Designing an antibody Fv against a CENP-V/GFA domain-containing protein

What is the starting design, and how does it sit? It is an antibody Fv, aimed at a CENP-V/GFA domain-containing protein from Eurotiomycetidae fungi. All structures here are computer models, and all binding outcomes are predicted from them, not measured.

Target sequence: MSFKGICNCGNIQVSLDQQPEVTLICHCRNCTKAGGGPFSINYAVEDSTANINDPHASLKIYEDANTDSGNRIQRQFCGNCGSPILSKSPKYPRMSIFKAMLFEELSPPSMEVFTGSRVGFLEPIEGAEQG

Starting design: VH: QVQLVQSGSELKKPGASVKVSCKASEYTKSLHYINWVKQAPGQGFEWMGWIDTDTGKPTYAQGFTGRFVFSLDTSVSTAYLQISSLKAEDTATYYCANDRTFAFRYWGQGTTVTVSS VL: DVVMTQTPPSLPVNPGEPASISCRSSQSLLEFLRFLLHHWYLQKPGQSPQLLIYKARFRNSGVPDRFSGSGSGTDFTLKISWVEAEDVGVYFCSQFNGTSFTFGGGTKLEIK

Backbone model:
Amino acid sequence: MSFKGICNCGNIQVSLDQQPEVTLICHCRNCTKAGGGPFSINYAVEDSTANINDPHASLKIYEDANTDSGNRIQRQFCGNCGSPILSKSPKYPRMSIFKAMLFEELSPPSMEVFTGSRVGFLEPIEGAEQG
Amino acid sequence: QVQLVQSGSELKKPGASVKVSCKASEYTKSLHYINWVKQAPGQGFEWMGWIDTDTGKPTYAQGFTGRFVFSLDTSVSTAYLQISSLKAEDTATYYCANDRTFAFRYWGQGTTVTVSS
Amino acid sequence: DVVMTQTPPSLPVNPGEPASISCRSSQSLLEFLRFLLHHWYLQKPGQSPQLLIYKARFRNSGVPDRFSGSGSGTDFTLKISWVEAEDVGVYFCSQFNGTSFTFGGGTKLEIK
């Protein structure tokens, strides 16, 4: 049984083997710019549990070298509709960070990172670790 | 639901070789990596590396890049650890384990290799 | 290389008492993933290890709710709210650092 996500135009579909137990929230400025929201919310999964179906070759890659973490982050998005799809870090070649809003269900966040950049009108999410 | 069954314990002399087997009850997408882990007597665990069951490509931890060889025979759903030029310090119980999201969820029963003169 | 420092190395406990075991990583991994990469195992006498807690805080299937895990920064804690005789064995933490797995040195839990 798989857990599915889709970009706005439908060109890119993602399936995970199952809904991950938790999401992760990142407040960094690169994430907020990439998605156009006050934070990103993500499913971090091992690559072997995920499949990207992109029959129209719409997936595009941007190498983001100026991140708050100091790491080079590869951001992948739909070139047709602009939907952010996933990020990859070269430090974890077995992991993919999918944008959780692509999926039909949203697991509770276990952690918020880069909380020093949290926009001022948001409160910490109860139950989530703060970093 | 998944079982990893290892070959029996072995008594060896220094300089000999040993080949430990780890047979999986099934090879599926859920068993993408088989790890090898060493537990010396009275000590904790040392990760030795993994083998990618889809490609057969081994990855070795630092310190296990010489006398240690991981291999895979998909026709019998079996992973192997071969240790050559055995030394007394190789005396340990060796486990195969499958990880998912870097958690070792399924472990073999262990194979004890004793190296003594 | 990352070192996992696990304390205490030995933990004698009366039945019914709480127990607490800690692991400290010598360096922080990617802060984004660190909780997803930290796990706890129990090796009962004469047995292979079994996964207790994954992703720092989730109990594996069949693990009693008296076991809980937490973490902050480089520090991770396994708690047993009350110890039973079946809990004896050696407890290990593990962490993946992006290239390798490291294990804590173990905590031998014993009934006094």
């Amino acid at each position: 049984m798989s857990f599915k996500g889709i970009c706005n135009c439908g060109n890119i579909q993602v399936s995970l083997d199952q809904q991950p137990e938790v999401t992760l929230i990142c407040h960094c400025r690169n994430c907020t710019k990439a998605g156009g929201g006050p934070f990103s919310i993500n499913y971090a999964v091992e690559d072997s549990t995920a499949n990207i179906n992109d029959p129209h070759a719409s997936l595009k890659i941007y190498e983001d070298a100026n991140t708050d973490s100091g790491n080079r982050i590869q951001r992948q998005f739909c070139g047709n509709c602009g939907s952010p799809i996933l990020s990859k870090s070269p430090k974890y070649p077995r992991m993919s960070i999918f944008k959780a809003m692509l999926f039909e269900e949203l697991s509770p966040p276990s952690m918020e990172v880069f909380t020093g950049s949290r926009v001022g009108f948001l409160e910490p999410i109860e139950g989530a670790e703060q970093g | 639901q998944v079982q990893l069954v290892q070959s029996g314990s072995e008594l060896k002399k220094p300089g000999a070789s040993v080949k430990v087997s780890c047979k999986a009850s099934e090879y599926t997408k859920s068993l993408h990596y088989i790890n090898w882990v060493k537990q010396a007597p009275g000590q904790g665990f040392e990760w030795m590396g993994w083998i990618d069951t889809d490609t057969g490509k081994p990855t070795y931890a630092q310190g296990f890049t010489g006398r240690f060889v991981f291999s895979l025979d998909t026709s019998v759903s079996t992973a192997y650890l071969q240790i050559s030029s055995l030394k007394a310090e190789d005396t340990a119980t060796y486990y195969c384990a499958n990880d998912r999201t870097f958690a070792f969820r399924y472990w073999g029963q262990g194979t004890t290799v004793t190296v003594s003169s | 290389d990352v070192v996992m420092t696990q304390t205490p190395p030995s933990l004698p406990v009366n039945p019914g008492e709480p127990a607490s075991i800690s692991c400290r990583s010598s360096q922080s991994l990617l802060e984004f993933l660190r909780f997803l990469l930290h796990h706890w195992y129990l090796q009962k006498p004469g047995q292979s290890p079994q996964l207790l807690i994954y992703k720092a805080r989730f109990r594996n299937s069949g693990v009693p709710d008296r076991f809980s895990g937490s973490g902050s920064g480089t520090d991770f804690t396994l708690k047993i709210s009350w110890v039973e005789a079946e809990d004896v064995g050696v407890y290990f933490c593990s962490q993946f650092n992006g290239t390798s797995f490291t294990f804590g040195g173990g905590t031998k839990l014993e009934i006094k």

Numbering is sequential along each chain. H: and L: mark the binder's heavy and light chains, and unprefixed residues are the target's.

The heavy chain surrounds Arg94 with H:Tyr33, H:Trp50, H:Phe102 and a salt bridge from H:Asp99. The light chain's CDR-L1 covers Tyr92 and a hydrophobic strand surface including Leu24, Ile97 and Val113, while L:Tyr54, L:Lys55 and L:Phe58 gather around Glu21. Each variant is built on, and compared with, the best design so far, called the working design.

What does H:Tyr33Asp/L:Phe96Met do? It is predicted to impair binding. In CDR-H1, the aspartate trades ring packing on Arg94 for a salt bridge, but sits near the like-charged Glu46, which may cancel the benefit. In CDR-L3, the methionine gives up the phenylalanine's contact with Tyr92 and only grazes Arg94.

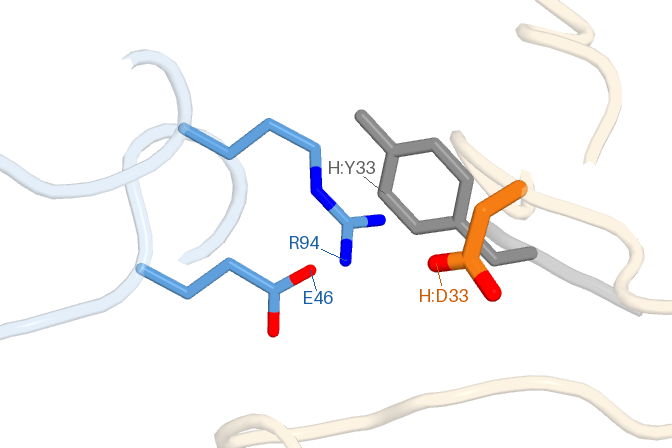
H:Tyr33Asp beside Glu46 and Arg94, with the old side chain in gray, the new in orange and target residues in blue. In every panel, a dashed line is a polar contact in that particular model; a bond that most other predictions lack is treated as absent in the text.

How does H:Phe102Asp/L:Leu33Tyr fare? It is expected to be a much weaker binder, and yields no reliable model of the complex. H:Phe102 in CDR-H3 lay against Arg94 and Met95, and L:Leu33 against Tyr92. Putting a charge in place of the ring, or enlarging the leucine, could each disrupt this packing.

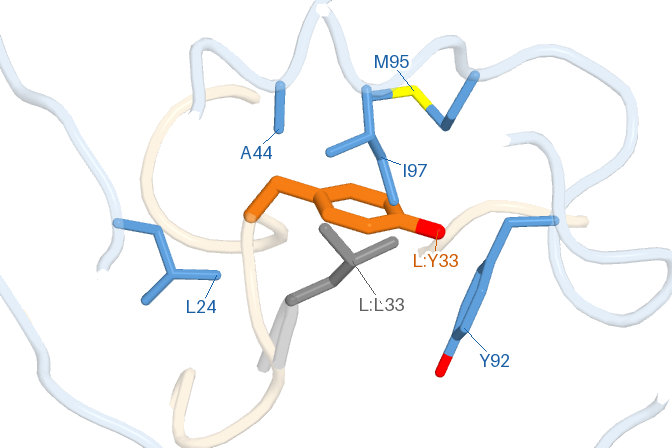
L:Leu33Tyr with Leu24, Ala44, Tyr92, Met95 and Ile97.

What about H:His32Arg/L:Leu30Phe? The predicted effect is positive, and this becomes the working design. The arginine touches Ser48 as the histidine did, while the phenylalanine drops the leucine's contacts with Lys91 and Tyr92 and finds no lasting partner. The gain may be indirect, since H:Tyr33 now packs against Glu46 and hydrogen-bonds to Asp47.

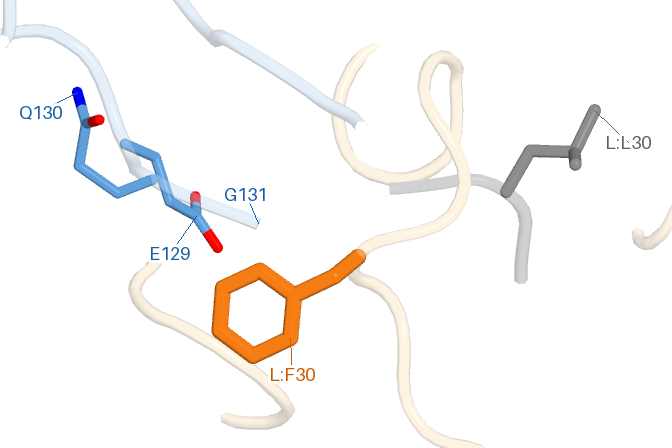
L:Leu30Phe near Glu129, Gln130 and Gly131, with the old binder laid onto the new pose.

What follows from H:Phe102Ile/L:Leu29Ile? The variant underperforms badly in silico and cannot be placed with confidence. L:Leu29 had no consistent target contact, whereas H:Phe102 touched Glu46, Arg94 and Met95. Suspicion falls on the lost ring, whose flat face a branched isoleucine cannot reproduce.

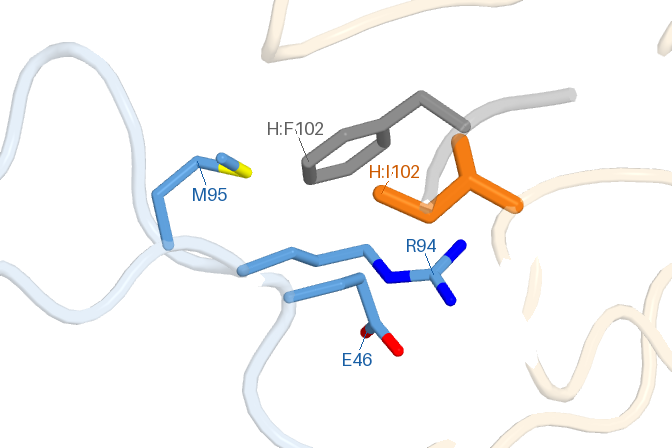
H:Phe102Ile with Glu46, Arg94 and Met95.

Does H:Tyr33Trp/H:Arg100Gly make a difference? Predicted binding is about the same, so the working design stays. Tryptophan keeps the packing on Glu46 and Arg94, and hydrogen-bonds to Glu46 instead of Asp47. Glycine in CDR-H3 gives up the arginine's salt bridge to Asp17 and most of its contact with Thr49. Either that bridge matters little or the larger ring compensates.

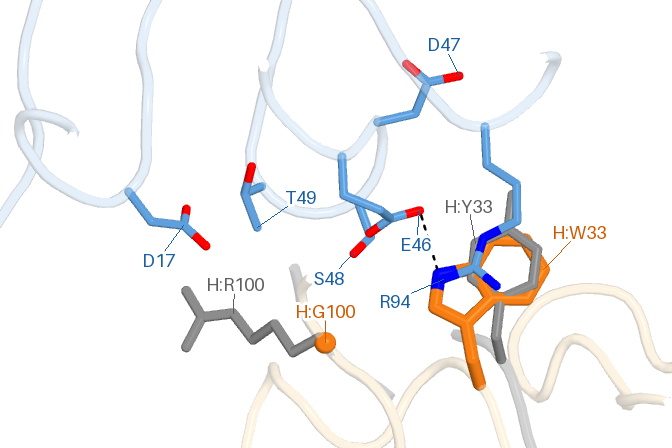
H:Tyr33Trp/H:Arg100Gly with Asp17, Glu46, Asp47, Ser48, Thr49 and Arg94.

What happens with L:Leu37Ile/L:Phe58Tyr? It is expected to be a weaker binder. Isoleucine loses the leucine's faint contacts with Tyr92 and Met95. In CDR-L2, the tyrosine hydrogen-bonds to Glu21 where phenylalanine packed against it, but the binder shifts and L:Tyr54 loses its own bond to Glu21. Contacts with Glu46 and Val113 also go, suggesting that the new bond does not repay the rearrangement.

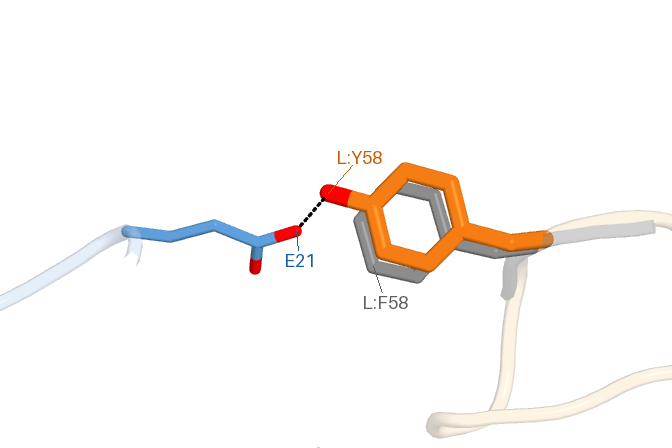
L:Phe58Tyr beside Glu21, with the old binder laid onto the new pose.

How does H:Tyr33Asn/H:Arg100Asn compare? The predicted effect is strongly negative, with no trustworthy pose. The mutations remove a ring spanning Glu46, Asp47 and Arg94, along with the arginine's bridge to Asp17. That bridge was expendable when tryptophan occupied H:33, so the missing aromatic is the likelier cause.

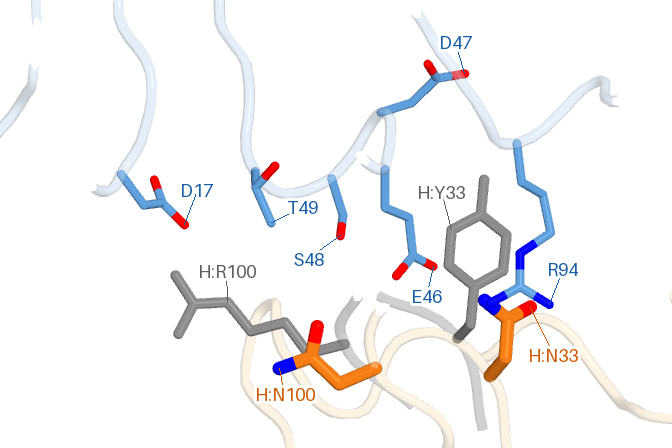
H:Tyr33Asn/H:Arg100Asn with Asp17, Glu46, Asp47, Ser48, Thr49 and Arg94.

What comes of H:Arg100Tyr/L:Phe32Pro? It outperforms in silico and is carried forward as the working design. The tyrosine hydrogen-bonds to Asp17 and still touches Thr49, while H:Lys29 takes over the salt bridge. Proline keeps the contact with Val113, loses Ile97, and may stiffen CDR-L1. Either mutation could drive the gain, which comes even though H:Tyr33 lets go of Glu46 and Asp47, and H:Arg32 of Ser48.

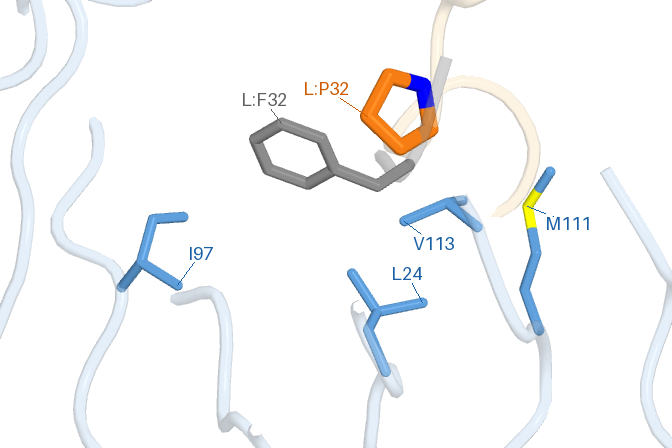
L:Phe32Pro with Leu24, Ile97, Met111 and Val113.

What is the effect of H:Tyr33Asp/L:Phe58Lys? It is predicted to impair binding severely, and no dependable pose emerges. The tyrosine rested on Arg94, and the phenylalanine on Glu21 and Val22. Each new charge looks complementary to its partner, but both rings are lost, and each newcomer has a like-charged neighbour, Glu46 or L:Lys55.

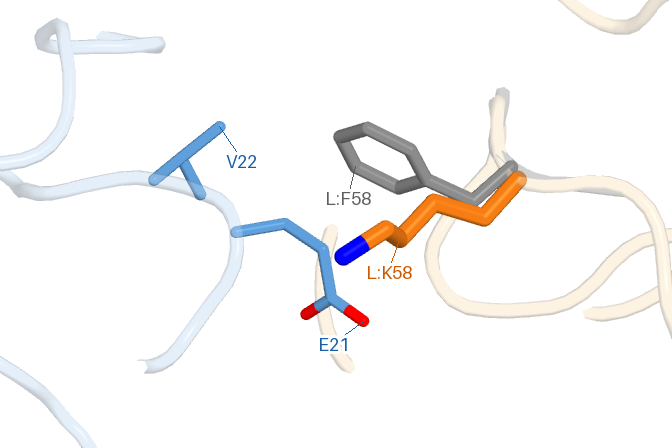
L:Phe58Lys near Glu21 and Val22, with the variant laid onto the earlier design's pose.

And L:Phe58Pro/L:Gly98Ser? This is expected to be a far weaker binder. Proline abandons Glu21 and Val22. In CDR-L3, serine presses against Tyr92, where glycine only brushed the Lys91 to Pro93 loop. Contacts with Asp17, Met95 and Met111 disappear elsewhere, so the disturbance seems to spread through both chains.

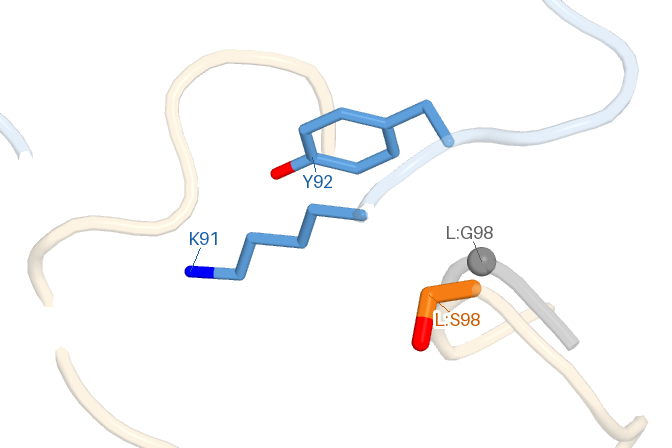
L:Gly98Ser with Lys91 and Tyr92.

Where does H:Lys29Leu/H:Tyr33Gly lead? The predicted effect is sharply negative, and the binder's placement becomes uncertain. Leucine cannot form the lysine's salt bridge with Asp17, and glycine has no side chain to lay against Arg94. CDR-H1 probably loses both of its holds at once.

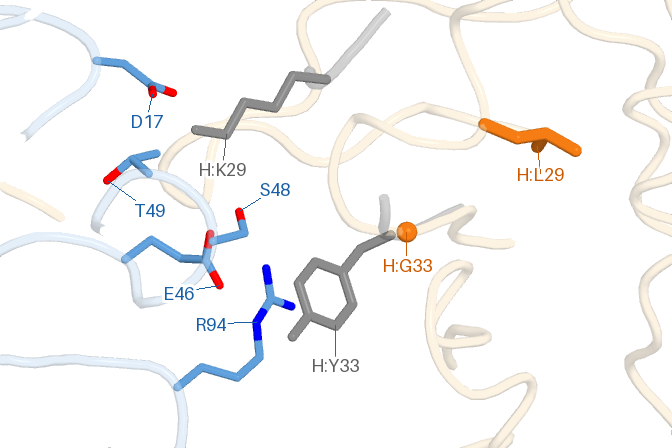
H:Lys29Leu/H:Tyr33Gly near Asp17, Glu46, Ser48, Thr49 and Arg94, with the variant laid onto the earlier design's pose.

How does H:Tyr33Lys/L:Gly98Ser do? It underperforms by a wide margin in silico, without a credible pose. Lysine puts a positive charge where the ring met Arg94, inviting repulsion. The serine also featured in an earlier large predicted loss, so crowding near Tyr92 or reduced loop flexibility may contribute.

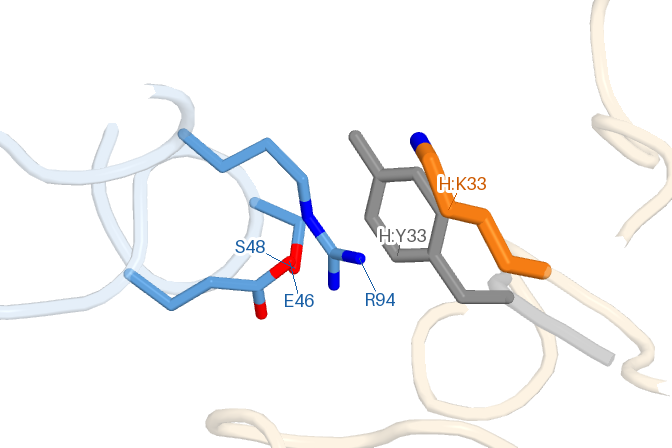
H:Tyr33Lys with Glu46, Ser48 and Arg94.

What does L:Glu31Asp/L:Arg34Ala bring? It is predicted to improve binding and becomes the working design. The shorter aspartate keeps the salt bridge to Lys91 and the hydrogen bond to Tyr92, and now packs on Tyr92 rather than Lys91. Alanine removes an arginine that merely skimmed Met111. CDR-L1 appears to settle onto the hydrophobic surface: L:Phe30 reaches Met111, and L:Phe35 leaves Glu129 and gains Val22 and Leu24.

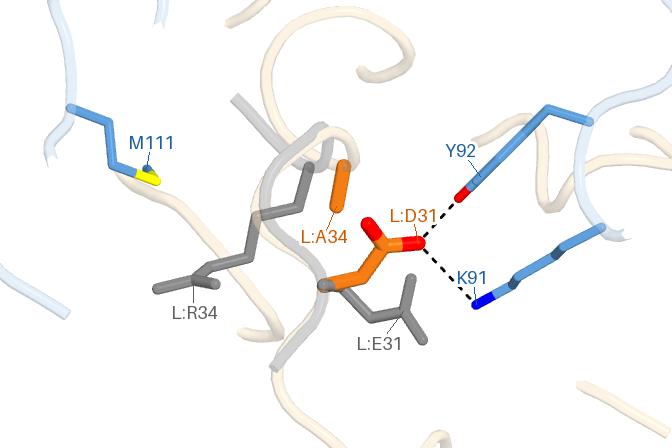
L:Glu31Asp/L:Arg34Ala with Lys91, Tyr92 and Met111.

What about L:Asn60Tyr/L:Phe96Val? The variant underperforms in silico. Neither original residue held a stable target contact; the tyrosine makes none either, and the valine hardly reaches Tyr92. The direct contacts do not explain the result. Despite new contacts elsewhere, L:Phe35 slips off Val22 and Leu24, hinting at a change in how the loops are supported.

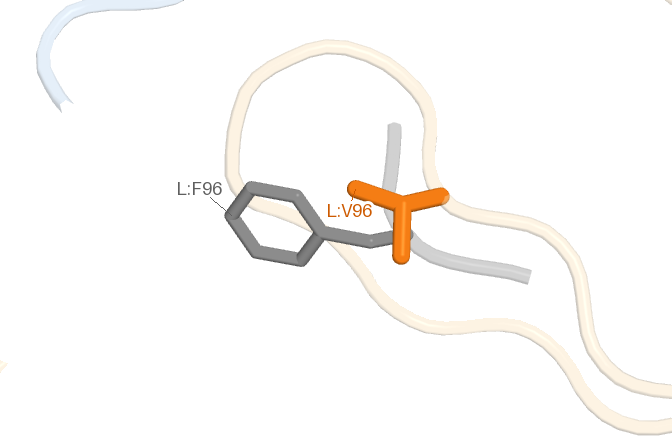
L:Phe96Val, with no target residue close enough to be drawn.

How does H:Tyr33Arg/L:Phe58Ile turn out? The predicted effect is negative. Arginine forms a salt bridge with Glu46 but brings its charge close to Arg94, where the tyrosine packed. The bridges from H:Asp99 to Arg94 and from H:Lys29 to Asp17 both break. Isoleucine still touches Glu21, so the heavy-chain mutation seems more likely responsible.

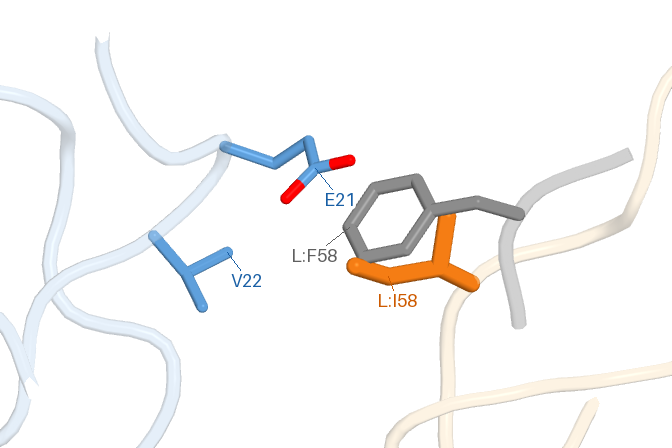
L:Phe58Ile with Glu21 and Val22.

What happens with L:Asp31Glu/L:Phe35Leu? It is expected to be a weaker binder. Glutamate makes the same contacts with Lys91 and Tyr92 as aspartate. Leucine, however, only grazes Ser110 and Glu129, whereas phenylalanine covered Val22, Leu24, Ser110 and Met111. That lost coverage is the more plausible cost.

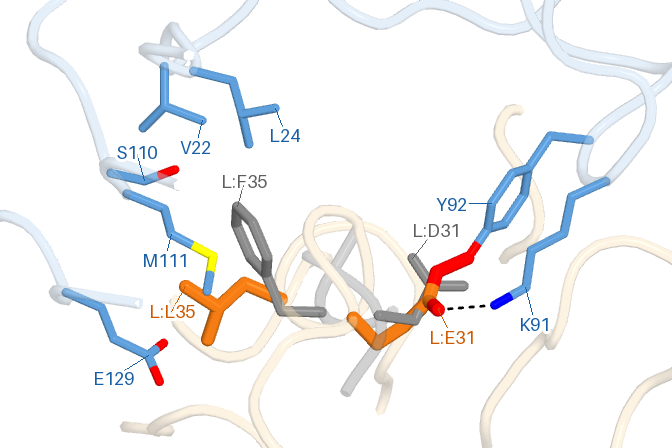
L:Phe35Leu/L:Asp31Glu with Val22, Leu24, Lys91, Tyr92, Ser110, Met111 and Glu129.

What does L:Pro32Phe/L:Phe35Ser do? It is predicted to impair binding. The restored phenylalanine adds Leu24 to the proline's Val113 contact, but the small, polar serine leaves the patch that L:Phe35 covered. L:Phe30 also loses Met111. A ring at L:32 apparently cannot stand in for one at L:35.

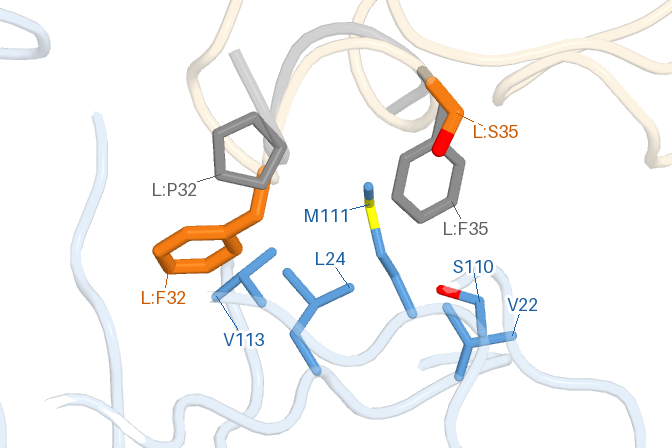
L:Pro32Phe/L:Phe35Ser with Val22, Leu24, Ser110, Met111 and Val113.

Which design is best overall? It is the one carrying H:His32Arg/H:Arg100Tyr and L:Leu30Phe/L:Glu31Asp/L:Phe32Pro/L:Arg34Ala. It is expected to be a far stronger binder than the starting design, and its interface is modelled with confidence.

Final design: VH: QVQLVQSGSELKKPGASVKVSCKASEYTKSLRYINWVKQAPGQGFEWMGWIDTDTGKPTYAQGFTGRFVFSLDTSVSTAYLQISSLKAEDTATYYCANDYTFAFRYWGQGTTVTVSS VL: DVVMTQTPPSLPVNPGEPASISCRSSQSLFDPLAFLLHHWYLQKPGQSPQLLIYKARFRNSGVPDRFSGSGSGTDFTLKISWVEAEDVGVYFCSQFNGTSFTFGGGTKLEIK

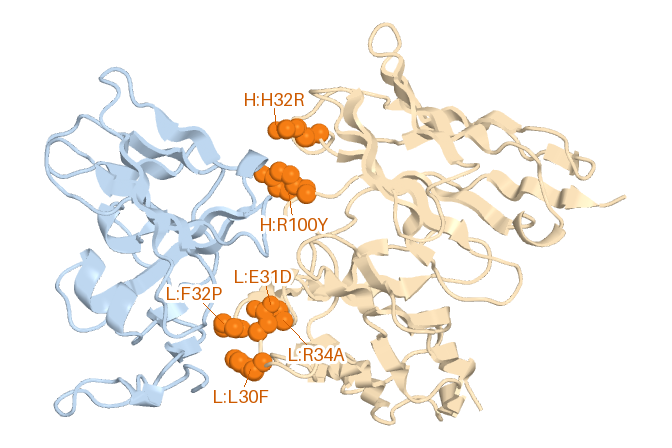
The whole final complex, with the target in pale blue, the binder in pale orange and side chains that differ from the start as orange spheres.

What does this target want from a binder? Every variant changed two residues, so individual preferences are inferences. Around Arg94, the predictions favor aromatics at H:33 and H:102, alongside the unchanged H:Trp50 and H:Asp99. Asp17 is served by a positive H:Lys29 and a hydrogen bond from H:Tyr100. In CDR-L1, they favor an acid at L:31 for Lys91 and Tyr92, leucines at L:33 and L:37 against Tyr92, proline at L:32 by Val113, a small L:34, and phenylalanines at L:30 and L:35 over Met111 and the neighbouring hydrophobic surface. At Glu21, they favor keeping L:Phe58 beside the polar partners L:Tyr54 and L:Lys55.

The predictions argue against a charge of either sign at H:33, which lies between the oppositely charged Glu46 and Arg94. They also disfavor trading the rings at H:33, H:102, L:35 and L:58 for smaller or charged side chains, and disturbing L:Phe96 or L:Gly98, even though those two make little direct contact.